A nanobody against a Phaeodactylibacter helix-turn-helix regulator

The starting design is a 115-residue nanobody modelled against a helix-turn-helix transcriptional regulator from Phaeodactylibacter sp. Every structure and outcome here is a computed estimate, and none has been checked by experiment.

Target: MQMLETIGQLVRRLREEQGLPLRKIAARLDLDPSTLSKIERGDRFPGKELVIRIAQAFDIKERELLILYYSEKIANDLYREDFCTEVLEVAEQKIEYIRQKNTVQKNLF

Starting design: EVQLVESGGGLVQTGDSLRLSCAASGSTSGINSMAWFRQAPGKQRELVARVSKDGIIVYADFAKVRFTISRDTAKQTVYLQMSSLRPEDTAVYYCAVAISVYYYWGQGTQVTVSS

Numbering is sequential along each chain. The binder's S33 (CDR1) and R50, S52 and V58 (CDR2) gather around R13, E16 and E17 on a target helix. CDR3, from A98 to Y104, reaches the target's R13, E64, a hydrophobic patch of L10, I60 and L68, and the N-terminal tail from M1 to E5. Framework residue W105 also meets that tail.

Trial 1. The binder's R50 lies against target R13 and forms a salt bridge with E16. Is R50K a neutral change as far as binding goes? No, it is predicted to be detrimental. Lysine keeps the salt bridge but loses R13, while binder V58 leaves target E16 and binder N32 meets target E17. Charge alone seems unable to replace arginine's broad, flat tip.

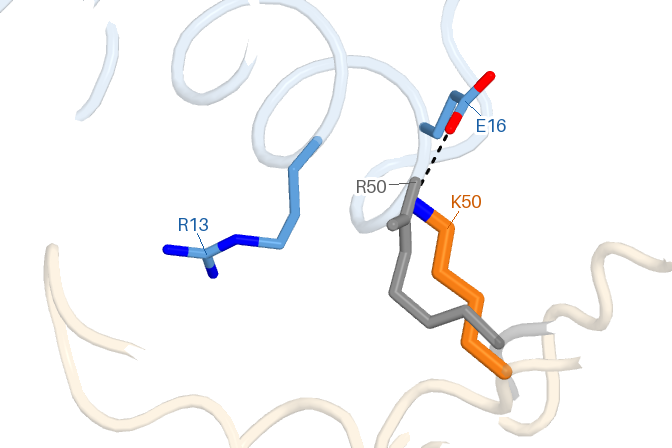
R50K beside target R13 and E16, with the old side chain gray, the new one orange and target residues blue. Throughout, dashed lines are the polar contacts of just the one model drawn; the text goes by what most predictions agree on, which may be fewer bonds.

Trial 2. Binder S33 hydrogen-bonds to target E17, and R50 holds target R13 and E16. Does S33F+R50K strengthen or weaken the complex? It weakens the modelled complex greatly. No reliable arrangement emerges. Phenylalanine cannot make serine's hydrogen bond, which may add to the cost already seen for lysine.

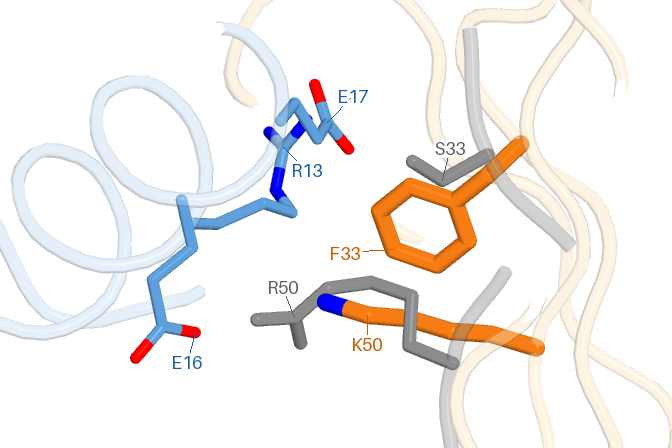
S33F+R50K with target R13, E16 and E17.

Trial 3. Binder S52 touches target E17, while S100 hydrogen-bonds to target E64 and, through its backbone, to R13. Where does S52R+S100G land relative to the running best? Far below it in the predictions, with no dependable pose. Arginine may crowd the helix and glycine may slacken CDR3, but their effects cannot be separated.

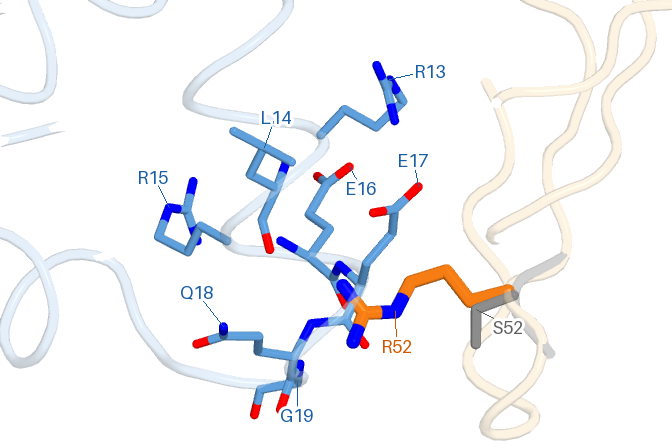
S52R laid onto the earlier design's pose, with target R13 through G19.

Trial 4. Binder Y103 rests against target E5 and R13. Could you tell me whether Y103M improves affinity? Yes, predicted affinity improves, and this becomes the running best. Methionine keeps both contacts and gains a backbone-to-backbone hydrogen bond with target Q2, though binder V101 loses target L68. A flexible side chain may let the two main chains approach more easily than a rigid ring does.

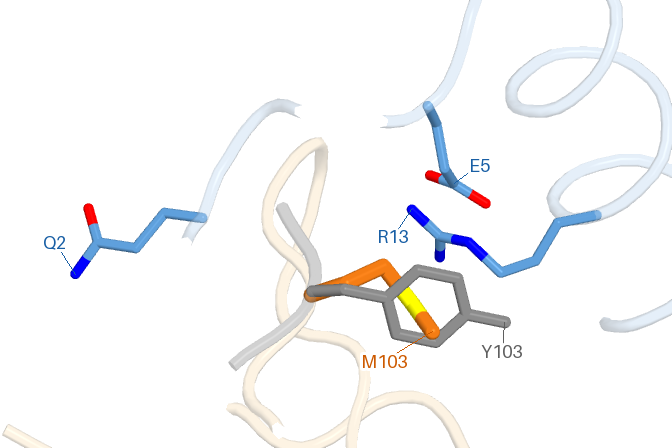
Y103M with target Q2, E5 and R13.

Trial 5. Binder S100 still bonds to target R13 and E64. How does S100D rate as a change to binding? Very harmful, by the prediction. The binder finds no convincing placement, plausibly because aspartate brings a negative charge up to the negative E64.

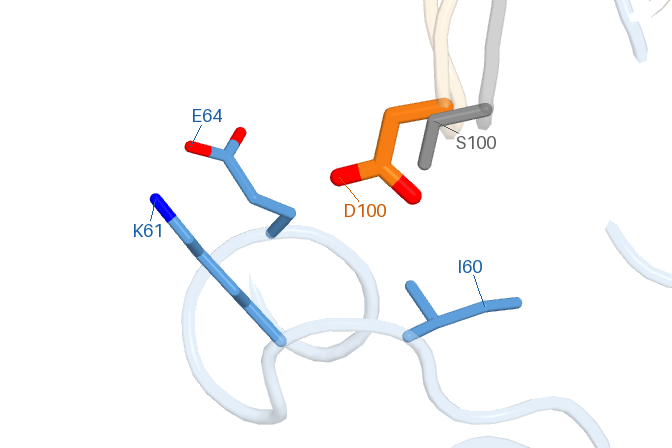
S100D with target I60, K61 and E64.

Trial 6. Binder S33 bonds to target E17, and Y102 touches target M3. Would you expect S33F+Y102N to loosen the binder's hold? Yes, the modelled hold loosens sharply. The binder sits differently, with F33 against target D59 and N102 hydrogen-bonded to target Q2 and R13. These contacts apparently fail to make up for the original fit.

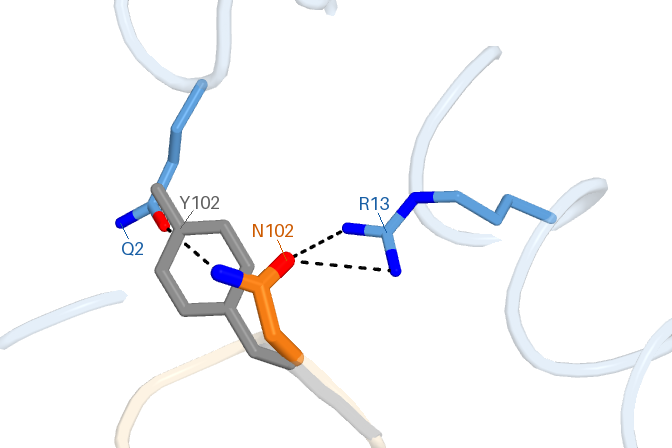
Y102N with target Q2 and R13, the old binder laid onto the new pose.

Trial 7. Binder A98 nestles against target R13. Is A98K neutral for binding? No, it is predicted to be severely detrimental, and the binder's position becomes uncertain. A long, positive side chain probably both crowds and repels the arginine.

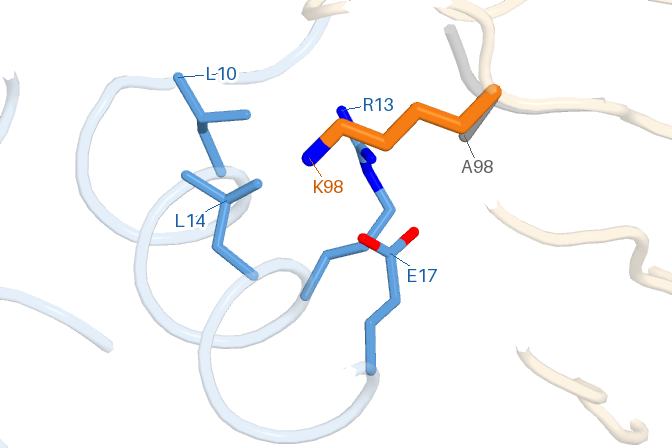
A98K laid onto the earlier design's pose, with target L10, R13, L14 and E17.

Trial 8. Binder V101 covers target L10 and I60. Does V101S strengthen or weaken the complex? The computed complex is much weaker and has no trustworthy geometry. Serine is smaller and polar, so it likely makes a poor partner for these hydrophobic residues.

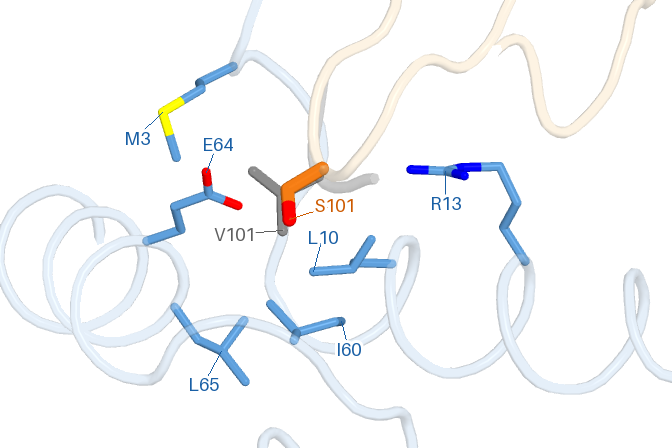
V101S laid onto the earlier design's pose, with target M3, L10, I60 and E64.

Trial 9. Binder S100 bonds to target R13 and E64, and V101 meets target L10 and I60. Where does S100F+V101A land relative to the running best? It is predicted to land below it. F100 keeps the backbone bond to R13 and reaches L10, I60 and E64, while A101 touches L10 and bonds backbone to backbone with target E5. Binder Y102 and M103 gain tail contacts, though M103 leaves R13. The ring may only partly replace the coverage that valine gave.

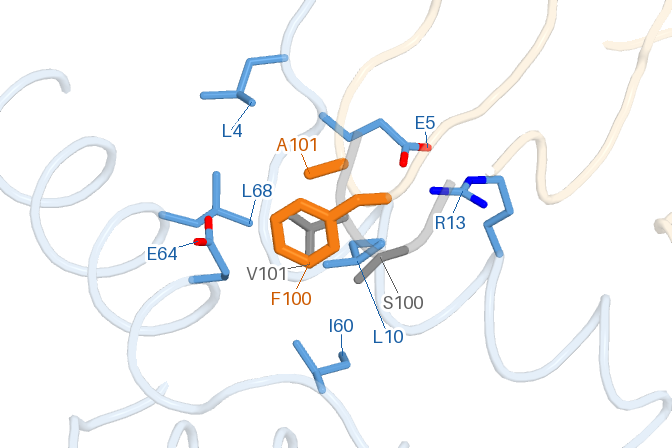
S100F+V101A with target E5, L10, R13, I60 and E64.

Trial 10. Binder V101 sits on target L10 and I60, and Y104 now touches target Q2. Could you tell me whether V101I+Y104S improves affinity? Yes, computed affinity improves, and both changes join Y103M in the running best. I101 keeps L10 and I60 and adds target M3 and E64, while binder S104 and I99 meet target M1. Binder S100 loses its bond to E64, and M103 its contact with target R13. Isoleucine's extra carbon may fill the patch better and serine may leave the tail more room, but neither change is tested alone.

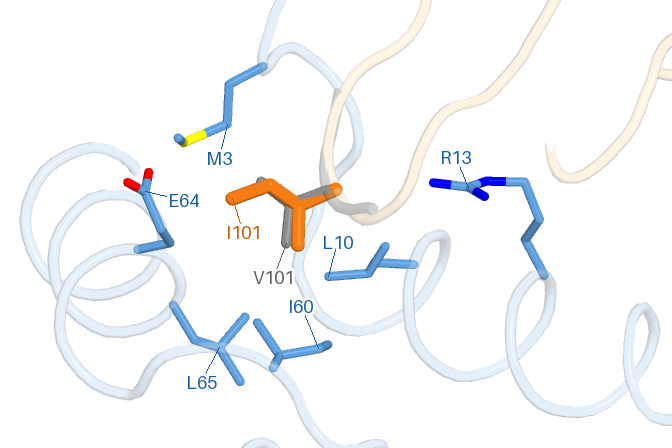
V101I with target M3, L10, I60 and E64.

Trial 11. Binder S33 and R50 still engage target E17, E16 and R13. How would you rate S33I+R50K for binding? It is expected to be very harmful. No clear pose forms. As in trial 2, removing the hydroxyl that bonds to E17 may compound the loss of arginine.

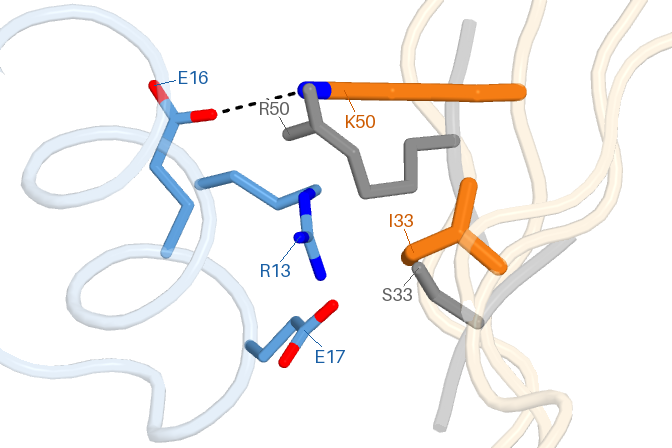
S33I+R50K with target R13, E16 and E17.

Trial 12. Binder Y102 now lies along target M1, Q2 and M3, and S104 touches M1. Would you expect Y102D+S104Y to loosen the hold? Yes, the predicted hold is far looser, and the contacts cannot be assigned reliably. An earlier running best carried Y104, so suspicion falls on trading a ring for a charge beside two methionines, though this trial does not isolate it.

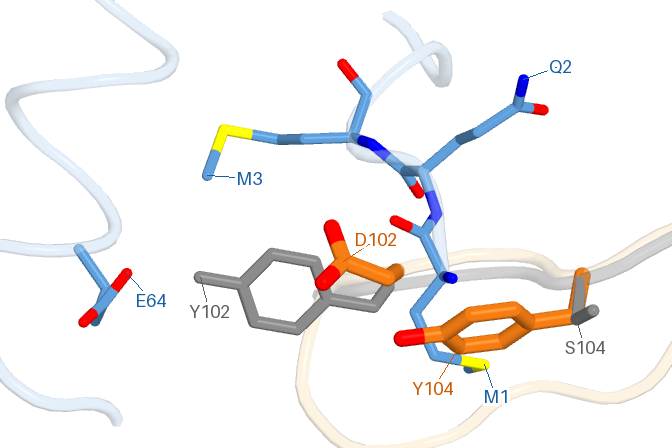
Y102D+S104Y laid onto the earlier design's pose, with target M1, Q2, M3 and E64.

Trial 13. Binder M103 touches target E5 and shares a backbone bond with Q2, while S104 meets target M1. Is M103F+S104T neutral for binding? No, it is computed to be strongly detrimental. F103 touches target E5 and R13 but lacks the Q2 bond, and T104 has no lasting contact. Binder I99, I101 and Y102 lose target M1, M3 and Q2 respectively, suggesting that the pair disturbs how the tail lies along CDR3.

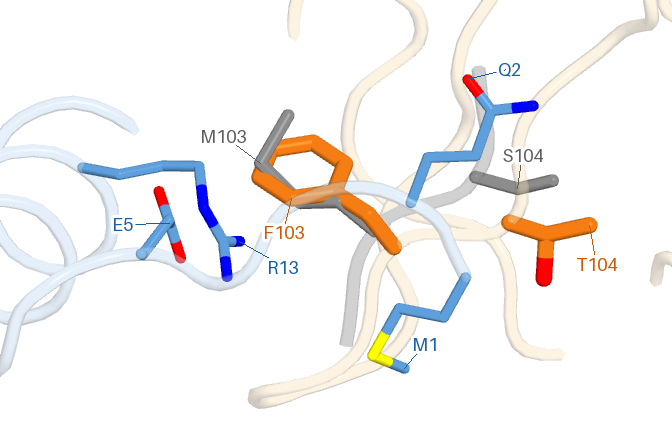
M103F+S104T with target M1, Q2, E5 and R13.

Trial 14. Binder R50 meets target R13 and E16, and I101 meets target M3, L10, I60 and E64. Does R50D+I101F strengthen or weaken the complex? It weakens the predicted complex drastically, leaving the docking unresolved. Aspartate probably repels E16, and phenylalanine may be too large for the patch, although its share is unknown.

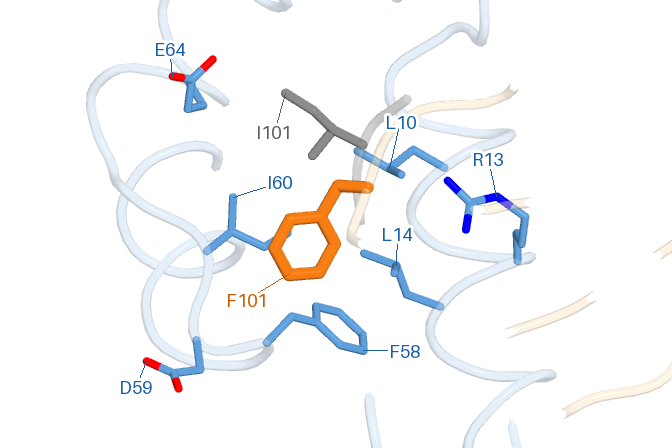
I101F laid onto the earlier design's pose, with target L10, L14, F58, I60 and E64.

Trial 15. Binder R50 pairs with target E16 and leans on R13. Where does R50E land relative to the running best? Far below it, as modelled, and without a credible pose. Reversing the charge likely turns the salt bridge into a repulsion.

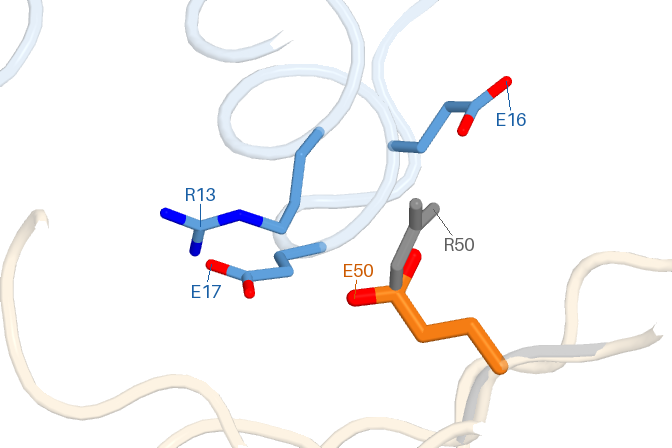
R50E laid onto the earlier design's pose, with target R13, E16 and E17.

Trial 16. Binder Y102 spans target M1, Q2 and M3. Could you tell me whether Y102W improves affinity? No, predicted affinity drops. Tryptophan only grazes target L4, R13 and E64, and binder M103 loses its backbone bond to Q2. The larger ring seems to fit the tail less well.

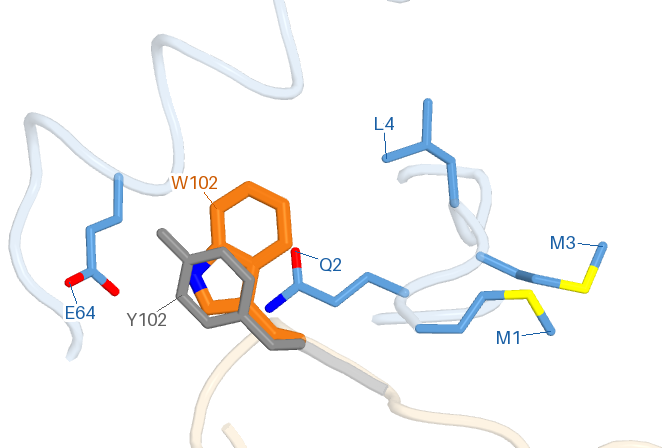
Y102W with target M1 through L4 and E64.

Trial 17. Binder S33 touches and hydrogen-bonds to target E17. How does S33Y rate as a change to binding? Very harmful in the prediction, with no well-defined placement. Tyrosine has a hydroxyl but carries it much farther out, so limited room is a plausible explanation, one that also fits phenylalanine and isoleucine here.

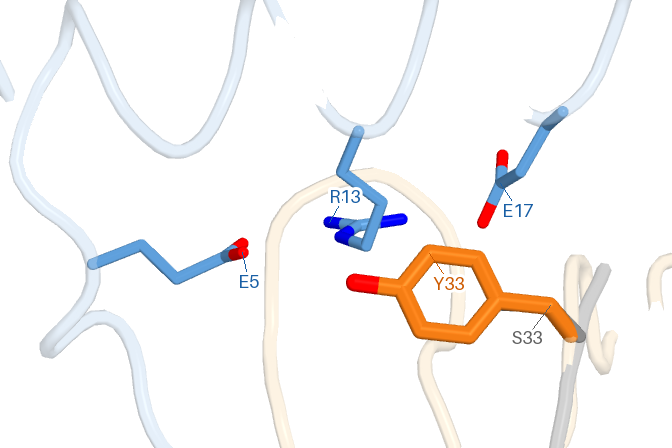
S33Y laid onto the earlier design's pose, with target E5, R13 and E17.

Trial 18. Binder Y102 contacts target M1, Q2 and M3, and S104 contacts M1. Would you expect Y102W+S104Y to loosen the hold? Yes, the computed hold loosens. W102 meets target Q2 and L4, and Y104 meets Q2. Binder W105 gains target M3 and a backbone bond with M1, and M103 regains target R13. However, binder I99 loses M1, I101 loses M3, and M103 loses its Q2 bond. That bond disappears in both tryptophan variants, which may help explain both results.

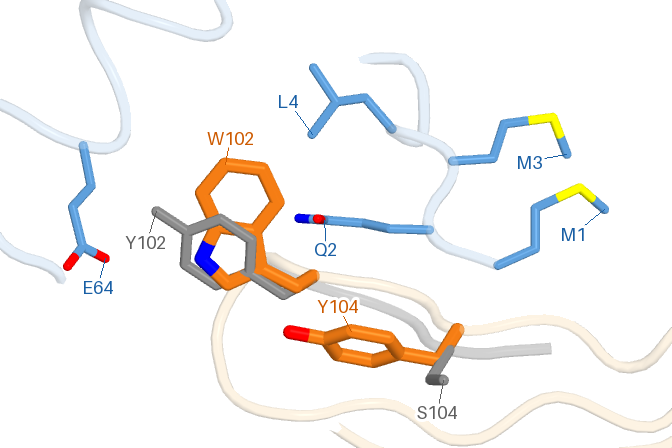
Y102W+S104Y with target M1 through L4 and E64.

Trial 19. Binder S100 bonds to target R13 through its own backbone. Is S100R a neutral change as far as binding goes? Yes, it is predicted to be about neutral, and the running best keeps serine. Arginine preserves the R13 bond and adds one to the backbone of target D59. The cost of ordering a long side chain may offset that gain.

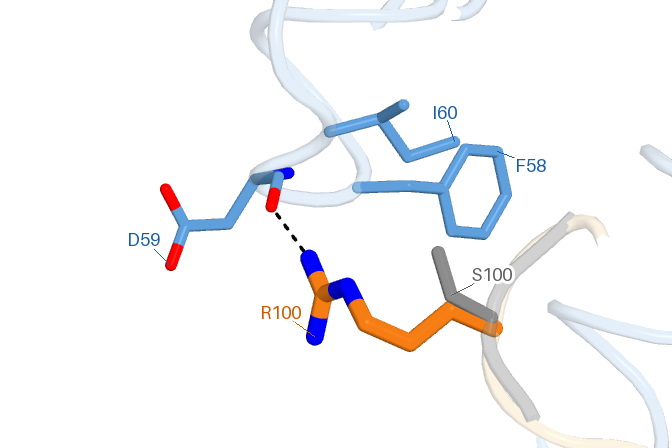
S100R with target F58, D59 and I60.

The best design overall comes from trial 10 and carries V101I+Y103M+Y104S. It is predicted to be far better than the start, with moderate confidence in its modelled interface.

Final design: EVQLVESGGGLVQTGDSLRLSCAASGSTSGINSMAWFRQAPGKQRELVARVSKDGIIVYADFAKVRFTISRDTAKQTVYLQMSSLRPEDTAVYYCAVAISIYMSWGQGTQVTVSS

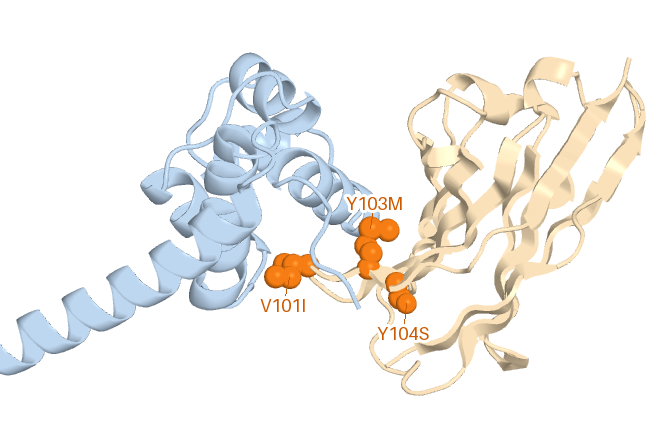
The whole final complex, with the target pale blue, the binder pale orange and the side chains of V101I+Y103M+Y104S as orange spheres.

Along the target's helix, the predictions favor arginine at binder position 50, where it meets both E16 and R13. They also favor small side chains nearby: serine at 33 against target E17 and alanine at 98 against target R13. Serine at 52 touches E17 too, though its value is not isolated. At the target's L10 and I60 patch, they favor a branched hydrophobic residue at binder position 101, with isoleucine in the best design.

Along the target's tail, they favor tyrosine at binder position 102 and methionine at 103, whose backbone bonds to target Q2. Serine at 104 is supported only alongside I101. Position 100 holds target R13 through its backbone and accepts serine or arginine. The predictions argue against negative charge at binder positions 50 and 100, bulk at 33, lysine at 98, a small polar residue at 101 and tryptophan at 102.